# Mutating an antibody Fv against a Bacillaceae PilZ domain protein

Let's begin with the surface this antibody covered on its target, a PilZ domain-containing protein from Bacillaceae. It ran across several strands and their neighbouring loops to the start of a helix, mixing hydrophobic side chains with basic and acidic ones. Every structure and every change in binding you'll hear about was computed, and none was confirmed by measurement.

The target: MRYKREEAFRFQFRTPLEATVKIIHLNRKKQETPSFPAAIMDISPNGTKFKSPMDIAIDENQYLMEISFNLDEKSIRMLGEPVWKKSVGSHSIYGFNGLEDEQTRCEIIQALKEYSKKLYHDLKTKQ

The starting antibody: VH: EVQLQQSGTVLARPGTSVKMSCKASGYDFTRSYIHWVKQRPGQGLEWIGSINIKNGDTNYKQKFKGKAKLTAVTSASTAYMEVNSLTNEDSAVYYCTRSIAGPGLDYWGQGTLVTVSA VL: DIQMTQTTSSLSASLGDRVTIGCRASQDIDDDFNWYQQKPDGAVRLLIYYADRLFSGVPSRFSGSGSGTHFSLTISNLEQEDIGTYFCHQYYSDPLTFGSGTKLEIK

Numbering runs sequentially along each chain, without an antibody numbering scheme. I'll label antibody residues heavy-chain or light-chain; the others belong to the target. A script chose the mutations, and each variant was built on the running best and compared with it.

## Light-chain F55N

We begin in CDR-L2, where light-chain F55 lay against target E100. Introduced into the binder, F55N left predicted affinity conserved, and was not kept. The asparagine found no lasting partner, and heavy-chain Y107 and light-chain S56 lost hydrogen bonds to E100. Those losses don't explain the even result.

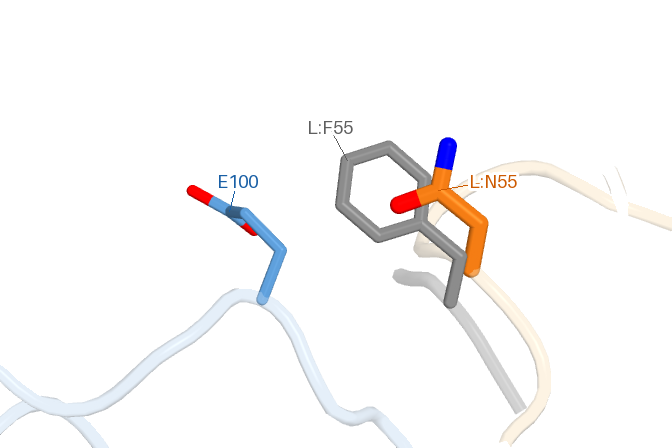
Light-chain F55N beside E100, with the old side chain gray, the new one orange and target residues blue. Here and below, any dashes link polar atoms that lie close in one sampled model; the text goes by what most predictions agree on, which may be fewer bonds.

## Light-chain L54V and Y91L

Light-chain L54 rested on E102 and shared a backbone hydrogen bond with it, while light-chain Y91 only grazed H25. Of the two designs, the running best was predicted to bind better. The variant could not be placed reliably on the target, so we can't tell which mutation mattered.

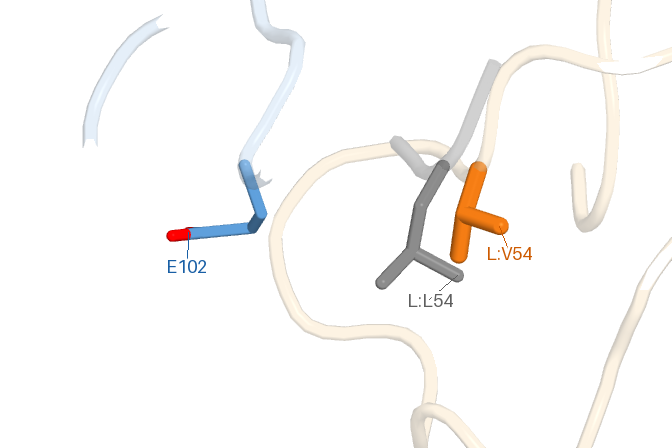
Light-chain L54V with target E102.

## Heavy-chain A101V

In CDR-H3, heavy-chain A101 nestled against Q62, Y63 and L64. Variant A101V had far lower predicted affinity than the running best, and no convincing binding mode emerged. My inference is that this spot had too little room for a branched side chain.

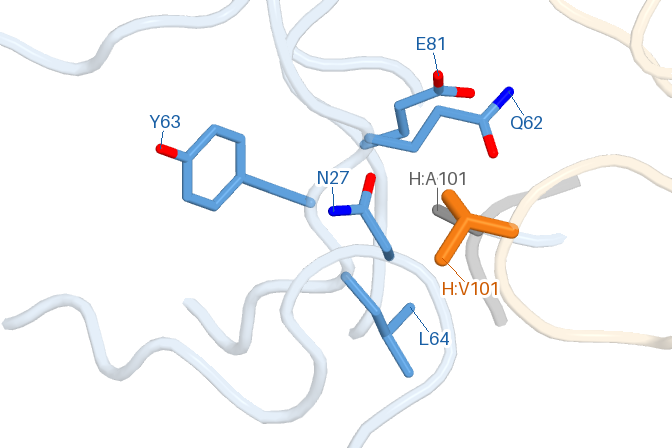
Heavy-chain A101V among target N27, Q62, Y63, L64 and E81.

## Light-chain S56H and Y91K

Light-chain S56 touched E100 and hydrogen-bonded to it, backbone to backbone; light-chain Y91 brushed H25. Together, these mutations severely compromised predicted affinity and left the complex uncertain. A lysine may have been unwelcome near the target's basic H25–K30 stretch, but this pair alone couldn't establish that.

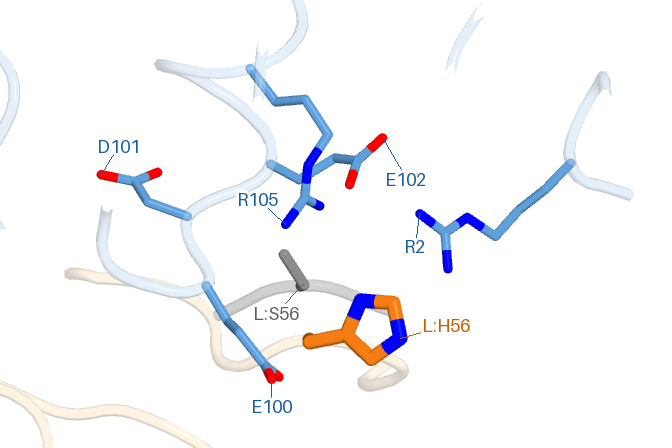
Light-chain S56H near target E100, D101, E102 and R105.

## Heavy-chain R31V and S50G, light-chain D31W

Heavy-chain R31 hydrogen-bonded to Q62 and the P82 backbone, heavy-chain S50 skimmed R28, and light-chain D31 formed a salt bridge with K30. The running best was by far the better predicted binder, and the variant's position was unresolved. Removing charged side chains from both antibody chains plausibly cost polar anchors.

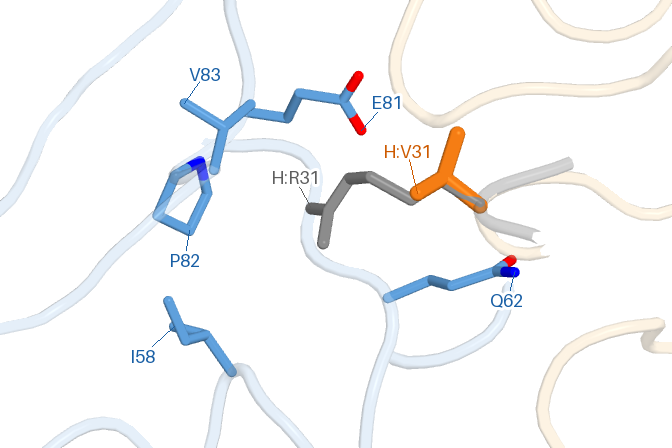
Heavy-chain R31V with target I58, Q62, E81, P82 and V83.

## Heavy-chain Y107W and light-chain Y49K

Heavy-chain Y107 leaned on E100 and hydrogen-bonded to it. Light-chain Y49, a framework residue, lay along L99, E100 and D101, bonding to the E100 backbone. This variant had higher predicted affinity and became the running best.

The tryptophan still touched E100, and the lysine kept the backbone bond and the D101 contact. CDR-H3 also shifted, bringing heavy-chain I100 onto L99 and heavy-chain P103 from L99 onto H25 and R28. A positive charge probably suited this acidic loop, though neither mutation was tested alone.

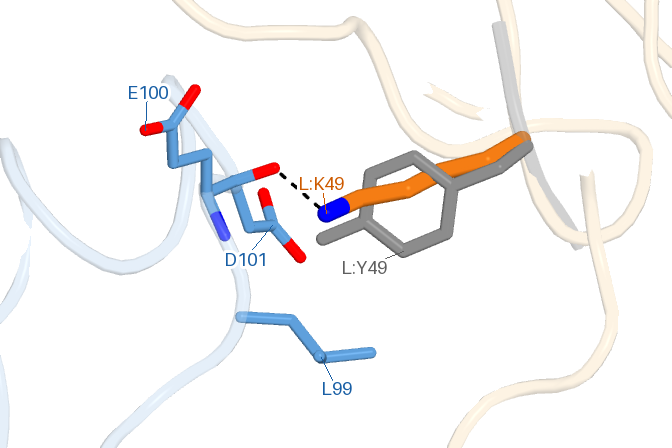
Light-chain Y49K beside target L99, E100 and D101.

## Light-chain D52G, R53A and L54A

Light-chain D52 hardly reached Q103, but light-chain R53 formed salt bridges with E66 and D101 and lay over L79, while light-chain L54 held E102. Introduced together, the mutations sharply reduced predicted affinity, with no dependable model of the complex. Losing the arginine's charge pairing is a reasonable suspect, although a glycine could also have loosened the loop.

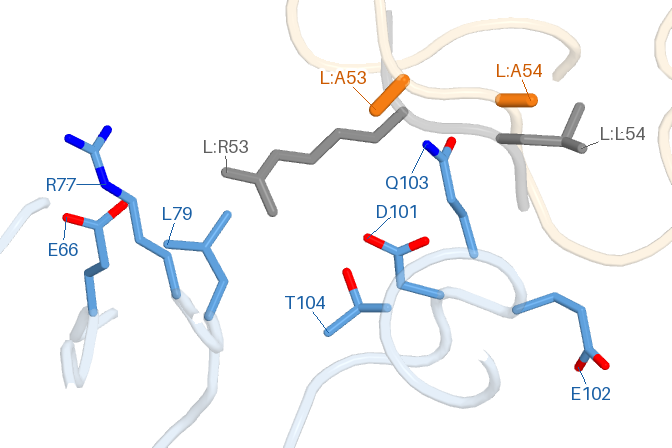
Light-chain R53A and L54A near target E66, R77, L79, D101 and E102.

## Light-chain Y50H

Light-chain Y50 hydrogen-bonded to H25 and covered H25, L64 and L79. Neither the variant nor the running best was predicted to bind better, so the tyrosine stayed. Histidine retained only L79, and light-chain D31 lost its salt bridge to K30. New hydrogen bonds, from heavy-chain S50 to R28 and light-chain R53 to the R77 backbone, may have compensated.

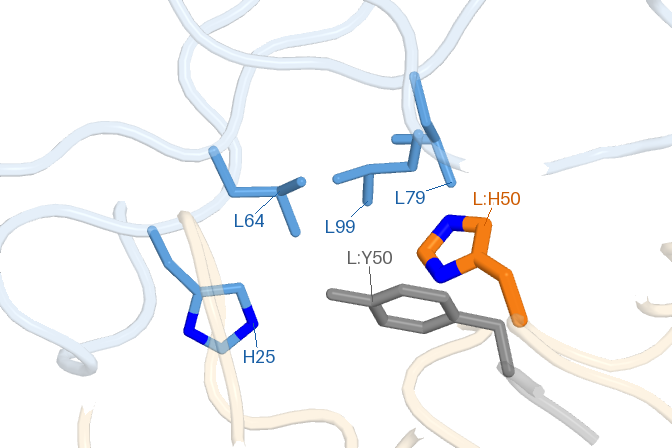
Light-chain Y50H with target H25, L64, L79 and L99.

## Light-chain D32Q

In CDR-L1, light-chain D32 hydrogen-bonded to H25 and paired with K30. Variant D32Q had lower predicted affinity, and its placement was doubtful. Glutamine can hydrogen-bond but carries no charge, so it likely gave up a useful attraction to the lysine.

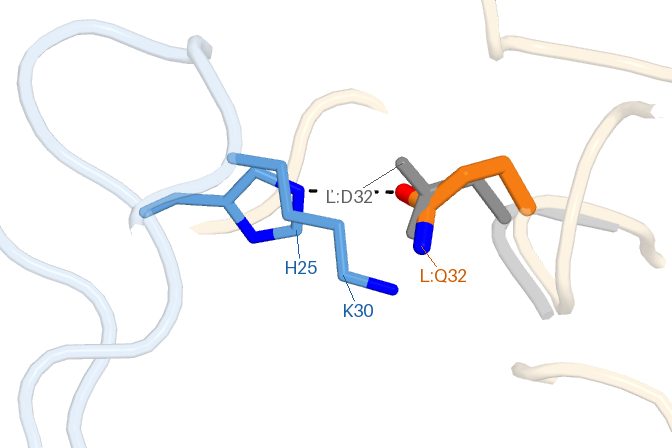
Light-chain D32Q with target H25 and K30.

## Light-chain D30G

Light-chain D30 also formed a salt bridge with K30. Introduced into the binder, D30G compromised predicted affinity. Glycine made no persistent contact, and light-chain Y50 lost its hydrogen bond to H25. Apparently the neighbouring aspartates could not make up for this one.

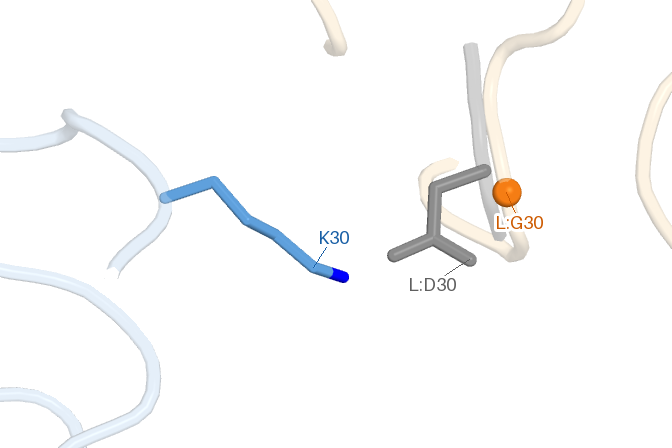
Light-chain D30G beside target K30.

## Heavy-chain Y33W, light-chain R53E and F55I

Heavy-chain Y33 rested against R28 and Q62, light-chain R53 bridged E66 and D101, and light-chain F55 touched E100. Of the two designs, the running best was expected to bind far better, and the variant had no trustworthy fit. A glutamate facing acidic residues should be repelled, but the other mutations may have contributed.

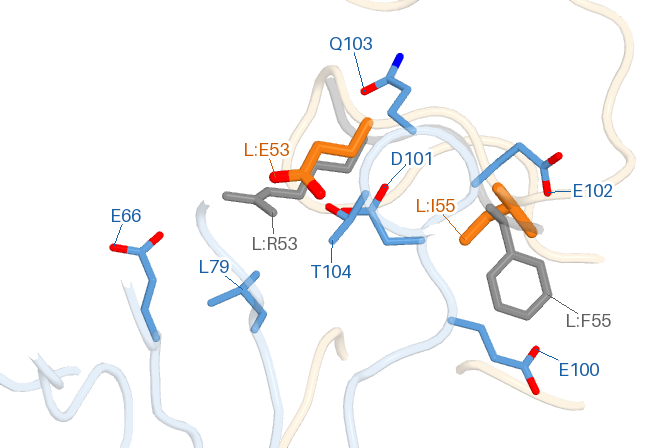
Light-chain R53E and F55I, laid onto the earlier design's pose, near target E66, L79, E100, D101 and E102.

## Heavy-chain Y33T, A101G and D106F

Heavy-chain Y33 lay against R28 and Q62, heavy-chain A101 now touched Y63, L64 and E81, and heavy-chain D106 had no stable partner. Predicted affinity was higher for this variant, which became the running best.

The threonine hydrogen-bonded to Q62, the glycine made a backbone hydrogen bond with R28, and the phenylalanine settled on L99. Light-chain K49 gained a salt bridge to D101, while heavy-chain K54 lost its bond to the D59 backbone. Smaller residues may have let the loops settle while the aromatic ring covered a leucine, but the credit belongs to the set.

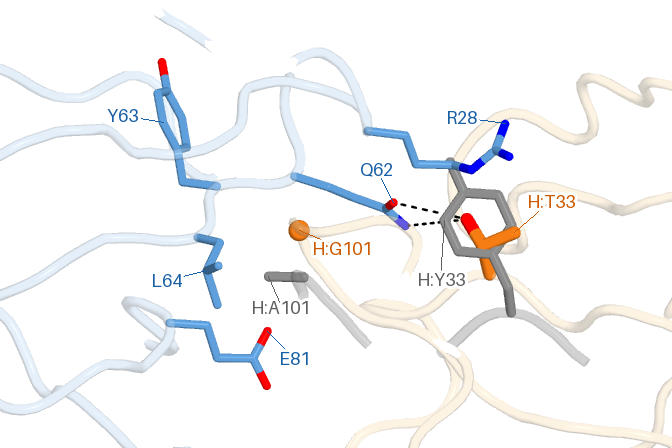
Heavy-chain A101G and Y33T among target R28, Q62, Y63, L64 and E81.

## Heavy-chain I100V

Heavy-chain I100 sat against L64, E81 and L99. With I100V introduced, predicted affinity was conserved, and the isoleucine stayed. Valine lost L64 but kept the others, which suggests that a slightly shorter hydrophobic side chain was enough.

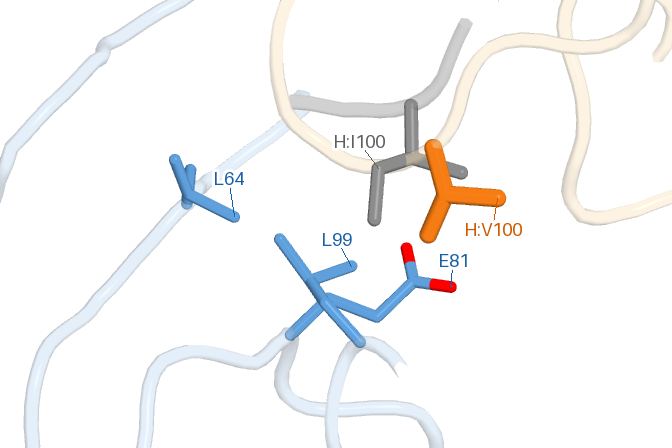
Heavy-chain I100V with target L64, E81 and L99.

## Light-chain F55Q

Light-chain F55 still lay against E100. Of the two designs, the variant was the better predicted binder, and it became the running best. Glutamine only brushed L99, E100 and E102, but light-chain S56 gained a hydrogen bond to E102, while some packing elsewhere was lost. The benefit may have been indirect. Asparagine had brought no gain in the starting design, so polarity alone is an unlikely explanation; side-chain length or the intervening mutations may have mattered.

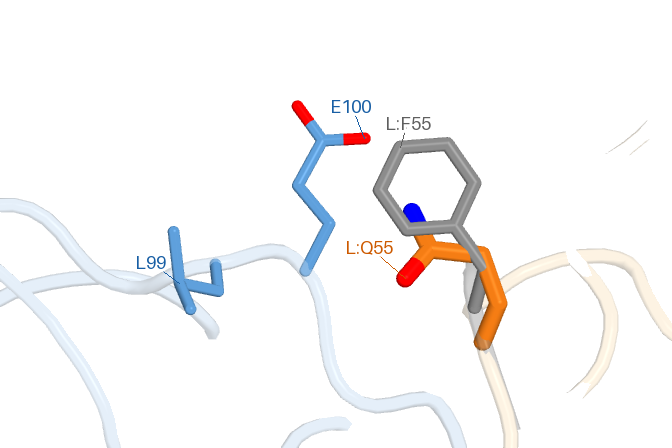
Light-chain F55Q beside target L99 and E100.

## Light-chain D32Q on the new background

Light-chain D32 still engaged H25 and K30. Variant D32Q had lower predicted affinity than the running best. This time we could see the glutamine keeping the H25 hydrogen bond, while both it and light-chain D31 lacked salt bridges to K30. That points to charge as the aspartate's important contribution.

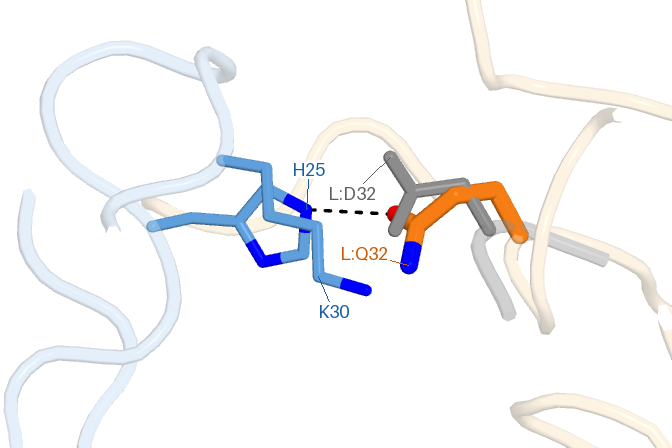
Light-chain D32Q with target H25 and K30.

## Light-chain S56H

Light-chain S56 touched E100, bonded to its backbone and hydrogen-bonded to E102. Introduced alone, S56H left predicted affinity about the same, and was not kept. Histidine preserved these interactions and also reached R105. Its tolerance here casts suspicion on light-chain Y91K in the earlier pair, although the background had changed.

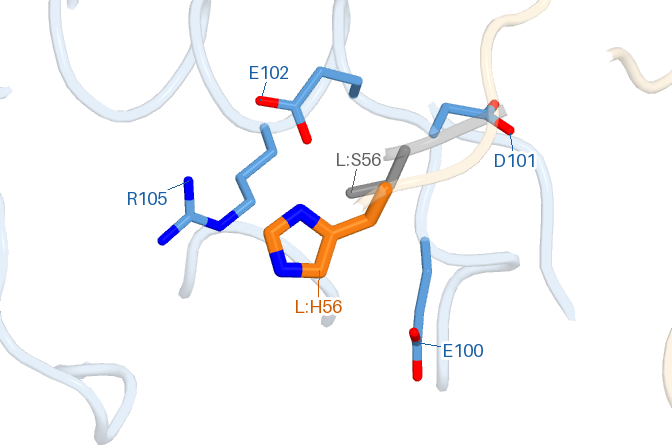
Light-chain S56H with target E100, D101, E102 and R105.

## The overall best design

The best design carried heavy-chain Y33T, A101G, D106F and Y107W, with light-chain Y49K and F55Q. It was predicted to bind far better than the starting antibody, with moderate confidence in the modelled interface.

Its sequence: VH: EVQLQQSGTVLARPGTSVKMSCKASGYDFTRSTIHWVKQRPGQGLEWIGSINIKNGDTNYKQKFKGKAKLTAVTSASTAYMEVNSLTNEDSAVYYCTRSIGGPGLFWWGQGTLVTVSA VL: DIQMTQTTSSLSASLGDRVTIGCRASQDIDDDFNWYQQKPDGAVRLLIKYADRLQSGVPSRFSGSGSGTHFSLTISNLEQEDIGTYFCHQYYSDPLTFGSGTKLEIK

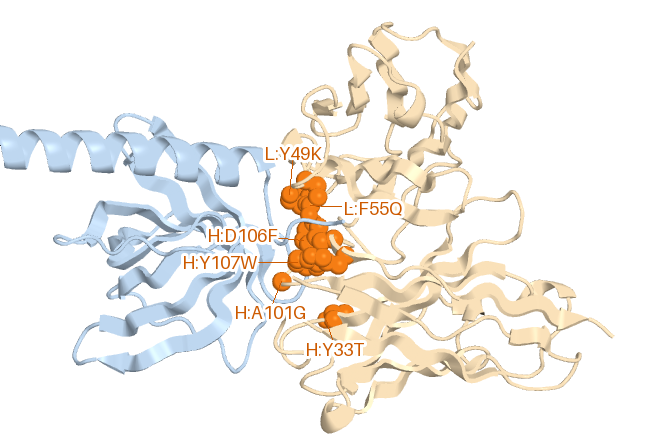
The final complex, with the target pale blue, the binder pale orange and side chains that differ from the start as orange spheres.

## What this target wants from a binder

First, the predictions favored matching charges. Target K30 was met by light-chain D30, D31 and D32, and R28 by light-chain D94. On the acidic side, light-chain R53 paired with E66 and D101, and heavy-chain R98 with E81. Only light-chain D30 and D32 were tested individually.

Second, they favored hydrophobic cover for L64, L79 and L99. Heavy-chain I100, F106 and W107 gathered on L99 alongside light-chain K49, while light-chain Y50 covered L64 and L79. Valine was tolerated at heavy-chain 100, and histidine at light-chain 50.

Third, they favored designs with a tiny residue at heavy-chain 101 and well-placed hydrogen bonds: heavy-chain T33 to Q62, heavy-chain R31 to the I58 and P82 backbone, and light-chain L54 and S56 to E102 and E100. Between those last residues, glutamine was preferred to phenylalanine at light-chain 55.

So the predictions advise against branching at heavy-chain 101 and against removing the negative charge at light-chain 30 or 32. With less certainty, because these came only in combinations, they also discourage replacing heavy-chain R31 or light-chain R53, L54 or Y91.